# Side-chain replacements in an antibody Fv directed at a plasmid stabilization protein

The target was a plasmid stabilization protein from unclassified Betaproteobacteria.

Target sequence: MQIVYRRAAEGEFYEAAVRYEDRSLGLGRRFIAEVDASLQRALEHPAIYAELYRGIRGVSVRGFPYTVYFRAERDRLVVMAVFHDKRDPKVWQGRA

Starting Fv, numbered sequentially along each chain: VH: QVQLKESGPGLVAPSQSLSITCTVSGFSLTSYRVNWVRQPPGKGLEWLGMIGTGGSTNYNSALKSRLSISKDNSKSQVFLKMNSLHTDDTARYYCARNQYRAPAYWGQGTTLTVSS VL: DIQMTQSPASLSASVGETVTITCRASGNIGFKLAWYQQKQGKSPQLLVYYIFFLADGVPSRFSGSGSGTQYSLKINSLQPEDFGSYYCQHNSYDGVTFGGGTKLEIK

Predicted structure:
């Protein structure tokens, strides 16, 4: 199973990383590492993460107020969104 | 600690087939994509293909008809096979694990010489 | 397929100088661009990923920049250990493309 980002999620991930790096040197690199680590945990056992909306599941990013929303498919884990926890969930739900 | 190590025949005759094994440690092949890359003597890097965590493969379009990548998750091994070798397939062959959407952790490489 | 054109193909510079290596893509490639260093006789090492971010252990004298089709690797205050070859790399949905490389020689 490989990790694939939808275009919107890829943009969100990159923009968040750049914003964190602008805030403090090295913070964006830490954010990237924690997102990657969260997705690796989800890749190993996707079913332990509860379905939140139409097959989409969430994994929290350790040490950051972000959740990565994903769908587990037969041969891949598709990242649907990389959202700040306070952001309106209807936005990523509209991508289902 | 992430490690990759390539092992191959060293010398092969033209028209024969190549088989190289990449043995990995410090990570699971069910969690990370692995790439194959080669480098002819004195030349640049050429991507050959990759195998995903679920076993799906992608190949360099110019070489696709001659390449096969497979793996054995339980043995922590990735295999590169290349048919119909030419002398210009002489190169150092690397396997590399993805991180950050890129080949990030590389083996030391193994040299293949294709000669009569 | 996207092609990556590096320039210059070779470069000589003195210790303490600042150098810039460029990579041009044949089409818009977004942010999935990386830079590698390869010292003679060694495996490639990831230096920079996602255009800007330094890999672990890479000195801050290295920096990446760029957008669209043009990207650069800058090395400030060149050190003797910086000698070697440098490659840009783009990752697409279907594969990986490397630039042709830049050989950096220290005088």
């Amino acid at each position: 199973m490989q990790i694939v980002y939808r275009r919107a999620a890829e943009g969100e991930f990159y923009e968040a990383a750049v914003r964190y790096e602008d805030r403090s040197l090295g913070l964006g690199r830490r954010f990237i590492a924690e997102v990657d680590a969260s997705l690796q945990r989800a890749l190993e056992h996707p079913a332990i993460y509860a379905e939140l909306y139409r097959g989409i599941r969430g994994v929290s990013v350790r040490g950051f107020p972000y959740t990565v929303y994903f769908r587990a498919e037969r041969d891949r884990l598709v990242v649907m969104a990389v959202f700040h926890d306070k952001r309106d969930p209807k936005v990523w739900q509209g991508r289902a | 600690q992430v490690q990759l190590k390539e092992s191959g025949p060293g010398l092969v005759a033209p028209s024969q087939s190549l088989s190289i094994t990449c043995t990995v440690s410090g990570f699971s092949l069910t969690s990370y994509r692995v790439n194959w890359v080669r480098q002819p003597p004195g030349k640049g890097l050429e991507w050959l293909g990759m195998i995903g965590t679920g076993g799906s493969t992608n190949y360099n379009s110019a070489l696709k008809s001659r390449l096969s990548i497979s793996k054995d998750n339980s043995k922590s091994q990735v295999f590169l096979k290349m048919n119909s070798l030419h002398t210009d397939d002489t190169a150092r062959y690397y396997c590399a694990r993805n991180q950050y959407r890129a080949p990030a952790y590389w083996g030391q490489g193994t040299t293949l010489t294709v000669s009569s | 397929d996207i092609q990556m054109t590096q320039s210059p193909a070779s470069l000589s510079a003195s210790v303490g100088e600042t150098v810039t290596i460029t990579c041009r893509a044949s089409g818009n490639i977004g942010f999935k661009l990386a830079w590698y260093q390869q010292k003679q006789g060694k495996s490639p090492q990831l230096l920079v990923y996602y255009i800007f971010f330094l890999a672990d252990g890479v000195p801050s004298r290295f920096s990446g920049s760029g957008s669209g089709t043009q990207y650069s690797l800058k090395i400030n205050s060149l050190q003797p250990e910086d000698f070697g070859s440098y490659y840009c790399q783009h990752n697409s949905y279907d594969g990986v493309t490397f630039g042709g490389g830049t050989k950096l020689e220290i005088k």

All structures and outcomes reported here were computed, and no affinity was measured.

## CDR-L2 and the other binding loops

In the VL F53Y design, the predicted interaction with the target was weaker than in the starting Fv, which served as the incumbent, or best design so far. VL F53, in CDR-L2, lay against target A17, V18, E21, G28 and I32, a largely nonpolar patch of helical surface. The variant could not be placed reliably on the target, so its contacts were unknown. Tyrosine adds only a hydroxyl, which suggested that the site had little room beyond the ring or no partner for a polar group.

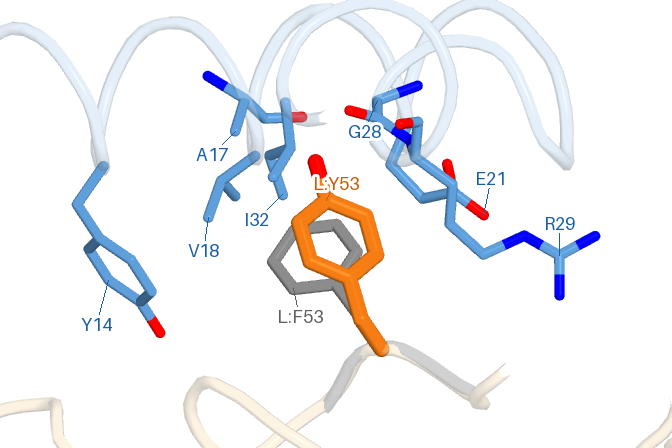
VL F53Y, laid onto the earlier design's pose, beside target Y14, A17, V18, E21 and I32, with the old side chain gray, the new one orange and target residues blue. In every panel, a dashed line is a polar contact in that particular model; the text follows the consensus of the predictions, so the two can differ.

With VH R101V and VL F31L together, predicted recognition of the target was poorer than in the incumbent. VH R101, in CDR-H3, had rested against target Y5 and formed a salt bridge with target E10, while VL F31, in CDR-L1, had covered target E10 and Y14. The pair removed both a positive charge and an aromatic ring from the neighbourhood of that glutamate. No dependable model of the complex emerged, and the loss could not be assigned to either replacement alone.

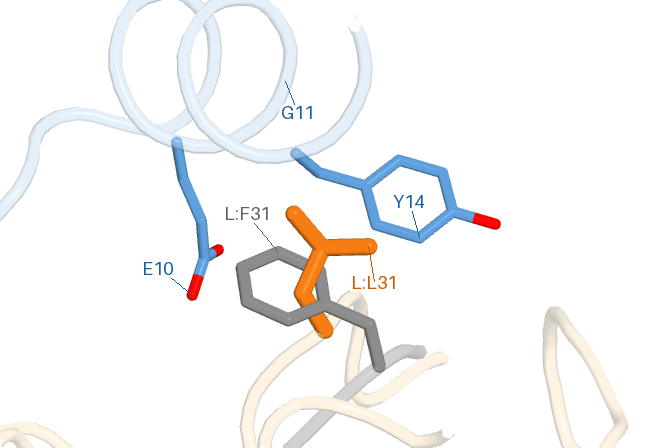
VL F31L with target E10, G11 and Y14.

When the Fv carried VH Y32E, its predicted affinity fell. The CDR-H1 tyrosine had lain against target Q40, and the position of the glutamate variant on the target was uncertain. Glutamate offers no broad ring surface, and it may also have brought an unfavorable charge toward a helix that bears target D36 and E44.

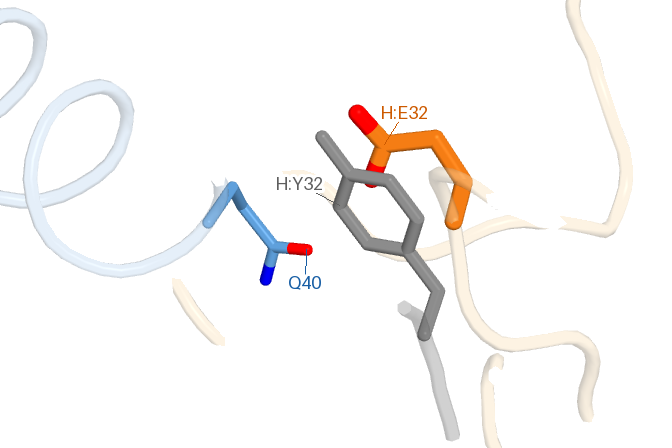
VH Y32E with target Q40.

The VL F31H design was expected to bind more weakly than the incumbent. Histidine kept a flat ring where phenylalanine had met target E10 and Y14, but that ring is smaller and more polar, and no trustworthy binding arrangement was obtained. Aromatic character alone was apparently insufficient at this position.

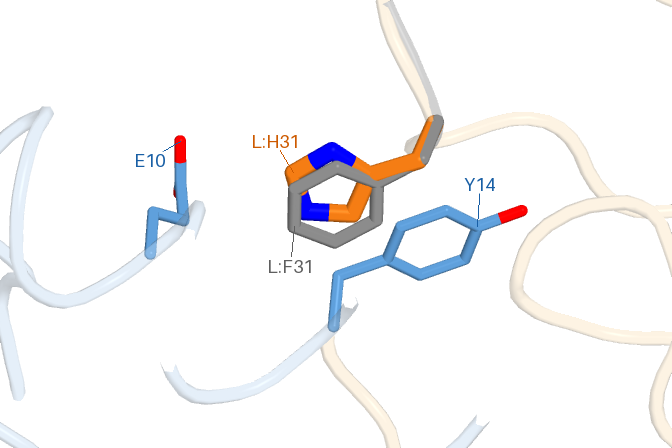
VL F31H, laid onto the earlier design's pose, with target E10 and Y14.

## CDR-H3 and the aromatic residues of VL

In the VH R101Q design, the modelled interaction with the target was preserved, though the incumbent was not displaced. Glutamine still lay against target Y5 but gave up the salt bridge to target E10. Elsewhere, VL F31 gained contact with target F13 and VL I51 with target Y14, while VL K32 no longer packed against target E10. VH R33 exchanged its hydrogen bond to target Q2 for simple packing, and VH T53 lost its bond to the backbone of that residue. The salt bridge of VH R101 therefore seemed dispensable, although these rearrangements may have compensated for it.

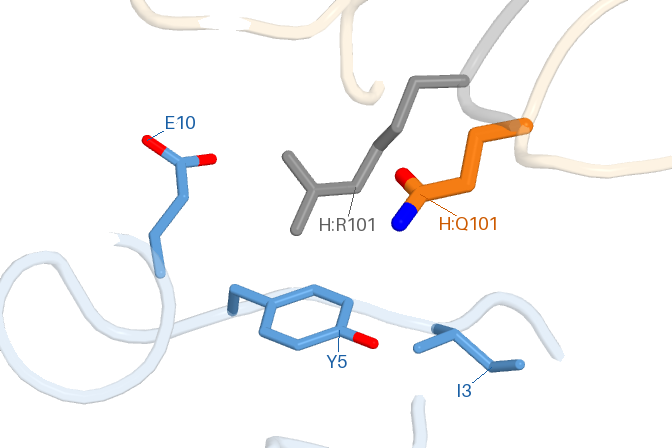
VH R101Q with target I3, Y5 and E10.

With VL F53W, computed recognition was poorer than in the incumbent. Tryptophan put a larger ring system where phenylalanine had fitted among target A17, V18, E21, G28 and I32, and the resulting complex was too uncertain to interpret. Since tyrosine had also fared worse, the simplest inference was a snug site that tolerated neither added bulk nor added polarity.

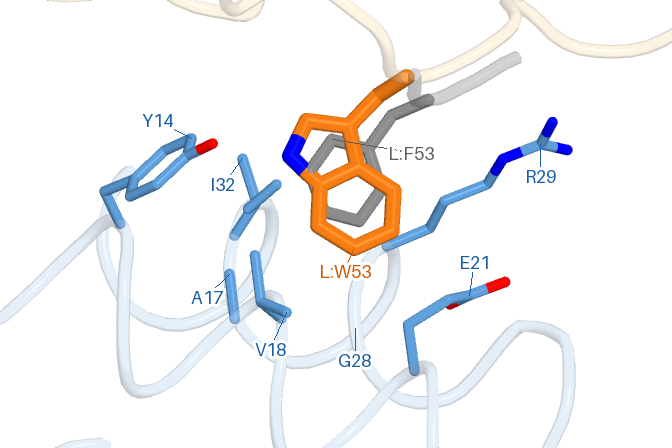
VL F53W with target Y14, A17, V18, E21, G28, R29 and I32.

When the Fv carried VH Y100S, its predicted affinity held steady, and the replacement was not retained. The CDR-H3 tyrosine had leaned on target I32, whereas serine formed a hydrogen bond with target D36, one helical turn away. A polar contact thus appeared able to stand in for a hydrophobic one, perhaps because several VL aromatic residues also covered target I32.

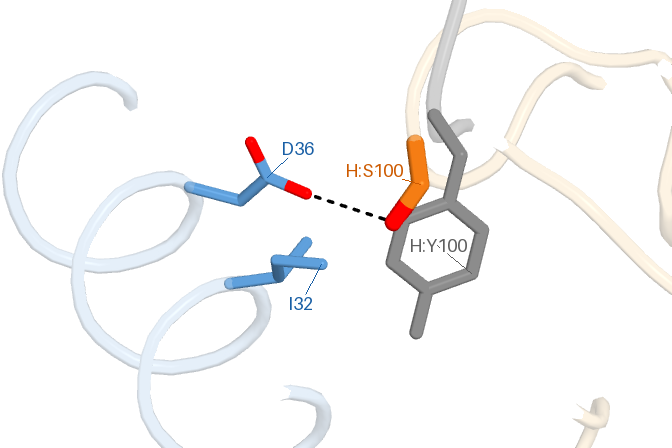
VH Y100S with target I32 and D36.

The VL F31K design was predicted to show weaker binding than the incumbent. A lysine might in principle have paired with target E10, but the variant yielded no reliable placement in which to check this. A flexible, charged chain was presumably a poor substitute for the phenyl ring against target Y14.

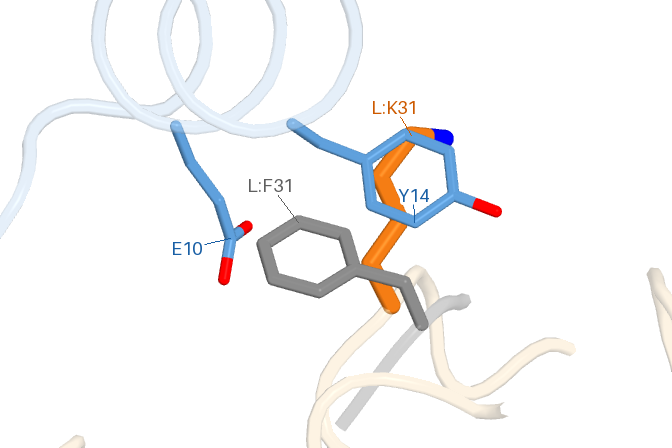
VL F31K with target E10 and Y14.

## CDR-H1, CDR-H2 and the VL framework

In the VH S31T design, the predicted interaction was essentially unchanged, and the incumbent stood. Threonine kept the hydrogen bond that this CDR-H1 serine had made to target E44 and added contact with target Q40. The extra methyl group was accommodated but brought no evident benefit.

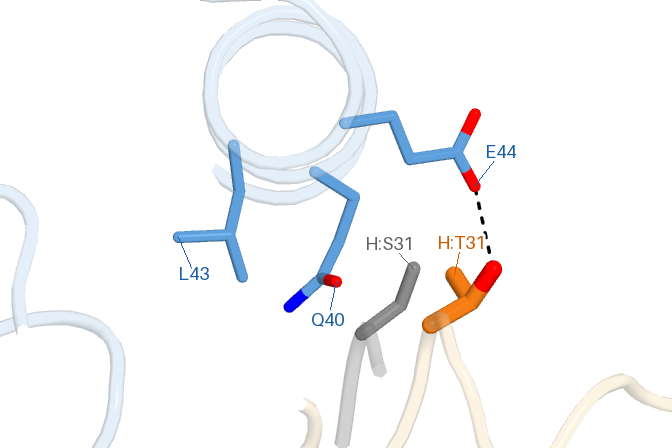
VH S31T with target Q40, L43 and E44.

With VL Y49R, modelled recognition was poorer than in the incumbent. This framework tyrosine, immediately before CDR-L2, had rested on target I32. The variant's contacts could not be determined, but arginine would have placed a positive charge beside a hydrophobic side chain and near the like charge of target R29, either of which could have been costly.

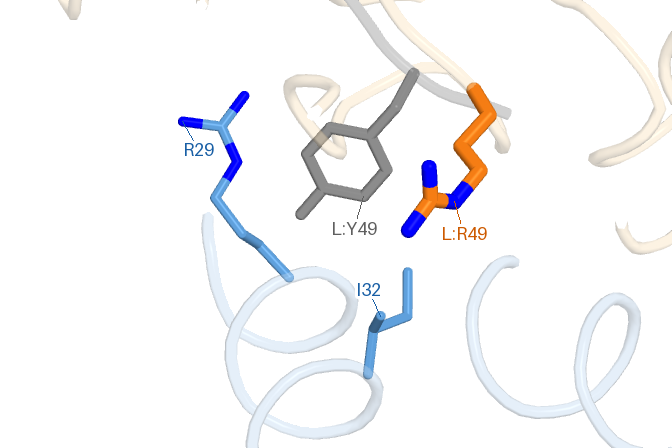
VL Y49R with target R29 and I32.

When the Fv carried both VH S56Y and VL F31H, its predicted affinity fell. VH S56, in CDR-H2, had only grazed target Q2, while VL F31 had covered target E10 and Y14. The double variant had no well-defined position on the target. Because VL F31H had already been unfavorable alone, this showed only that the tyrosine did not rescue it.

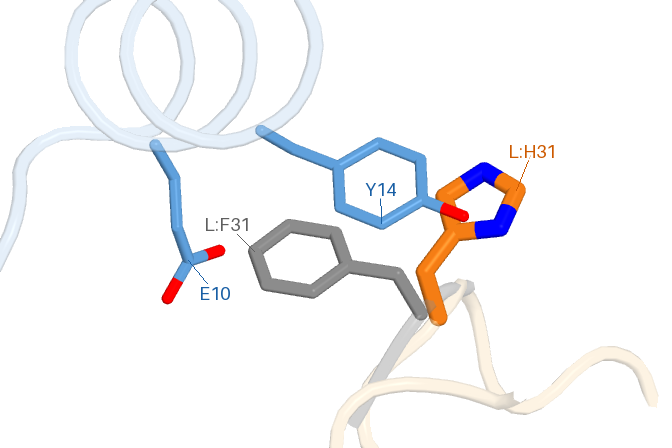
VL F31H, laid onto the earlier design's pose, with target E10 and Y14.

The VL Y49F design was expected to bind more strongly than the incumbent, and took its place. Phenylalanine kept the contact with target I32 and also lay against target R29. Nearby, VL Y50 gained a backbone hydrogen bond with target Y14, VL F52 shifted from target Y14 to E21, and VL K32 ceased to pack against target E10. Removing the hydroxyl may have let the ring and the adjoining loop settle more favorably. Together with the arginine result, this suggested a preference for a nonpolar ring at VL position 49.

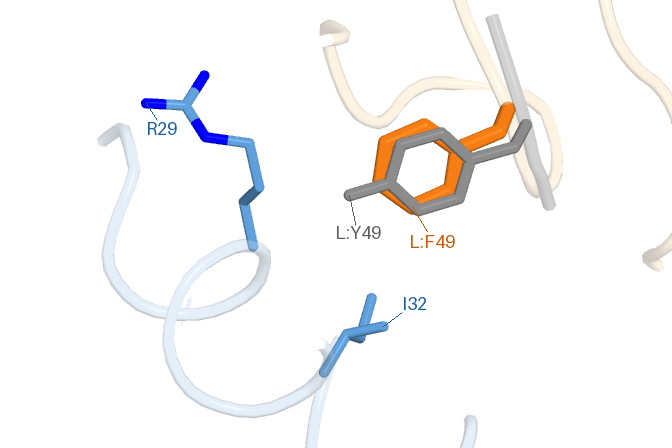
VL Y49F with target R29 and I32.

In the design that added VH S31R and VH T53K, the predicted interaction was strengthened, and both replacements passed into the new incumbent. In the preceding model, VH S31 had bonded to target Q40 through side-chain and backbone hydrogen bonds; arginine instead formed a salt bridge with target E44. In CDR-H2, VH T53 had been hydrogen-bonded to the backbone of target M1 and Q2, whereas lysine reached target Q40. Long, basic side chains plausibly suited this polar, acidic stretch of helix, but neither replacement was tested alone, so the gain belonged to the pair.

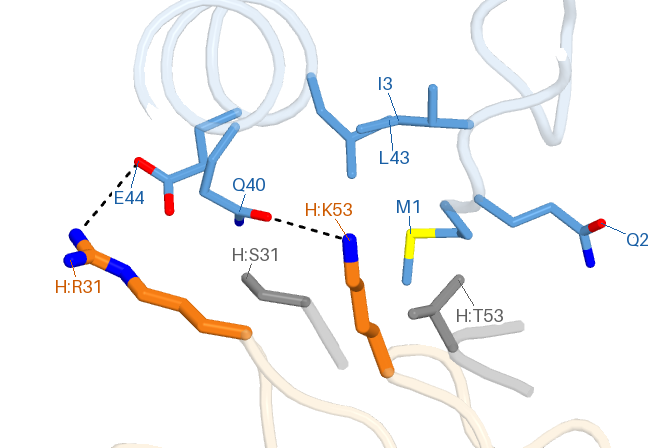
VH S31R and VH T53K with target M1, Q2, I3, Q40, L43 and E44.

## The VL loops around target Y14

With VL F31V, predicted recognition was far poorer than in the incumbent. Phenylalanine had still been in contact with target E10 and Y14, and the valine variant could not be modelled on the target with any assurance. Valine is hydrophobic but short and branched, and probably could not span the same surface. Taken with the histidine and lysine results, this pointed to a need for a side chain that was at once large, flat and nonpolar.

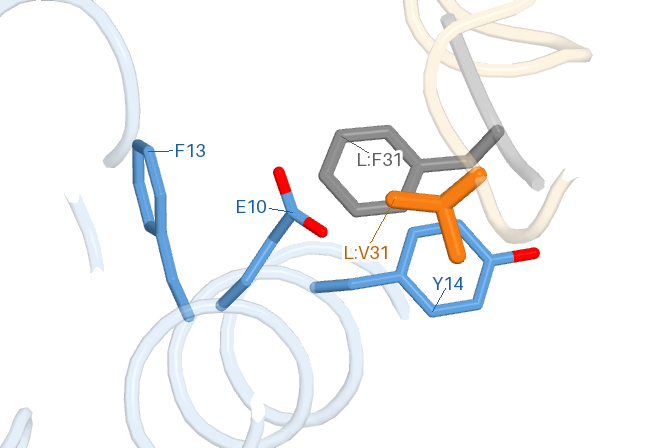
VL F31V with target E10, F13 and Y14.

When the Fv carried VL F52I, its predicted affinity rose greatly, and this design became the incumbent. The CDR-L2 phenylalanine had touched target V18 and E21, whereas isoleucine touched only V18. A compact aliphatic side chain may have matched the valine better while sparing the glutamate a nonpolar neighbour, but the contacts alone did not account for so large a gain.

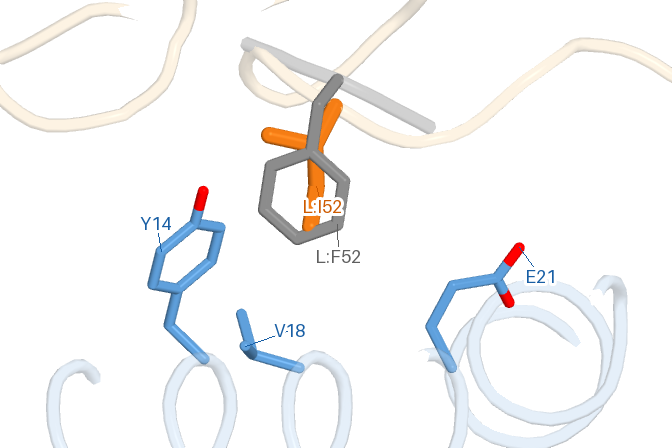
VL F52I with target Y14, V18 and E21.

## The interface as a whole

The best design combined VH S31R and T53K with VL Y49F and F52I. It was predicted to bind far better than the starting Fv, and its interface was modelled with confidence.

Final sequence: VH: QVQLKESGPGLVAPSQSLSITCTVSGFSLTRYRVNWVRQPPGKGLEWLGMIGKGGSTNYNSALKSRLSISKDNSKSQVFLKMNSLHTDDTARYYCARNQYRAPAYWGQGTTLTVSS VL: DIQMTQSPASLSASVGETVTITCRASGNIGFKLAWYQQKQGKSPQLLVFYIIFLADGVPSRFSGSGSGTQYSLKINSLQPEDFGSYYCQHNSYDGVTFGGGTKLEIK

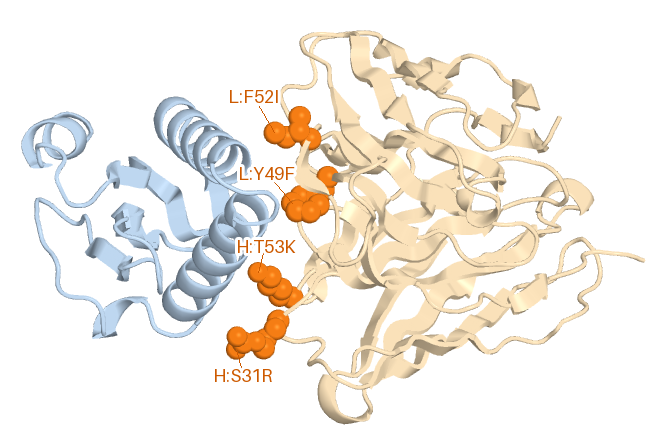
The final complex, with the target pale blue, the Fv pale orange and the side chains that differ from the start as orange spheres.

The predictions favored a binder that covered the target's nonpolar helical surface with closely fitting VL side chains. Phenylalanine was preferred at VL 31, against target E10, F13 and Y14; at VL 49, against target R29 and I32; and at VL 53, among target Y14, A17, V18, E21, G28 and I32. At VL 52, isoleucine against target V18 was much better than phenylalanine. VL Y50 lay over target F13, Y14 and I32, while the backbone of VL L54 and the side chain of VL D56 engaged target R29, although these positions were never varied.

On the VH side, the predictions favored arginine at 31 and lysine at 53 as a pair, directed at target E44 and Q40. CDR-H3 was more permissive, accepting serine at VH 100 or glutamine at VH 101 with little change. The replacements to avoid were smaller, polar or charged side chains at VL 31, enlarged rings at VL 53, arginine at VL 49 and glutamate at VH 32.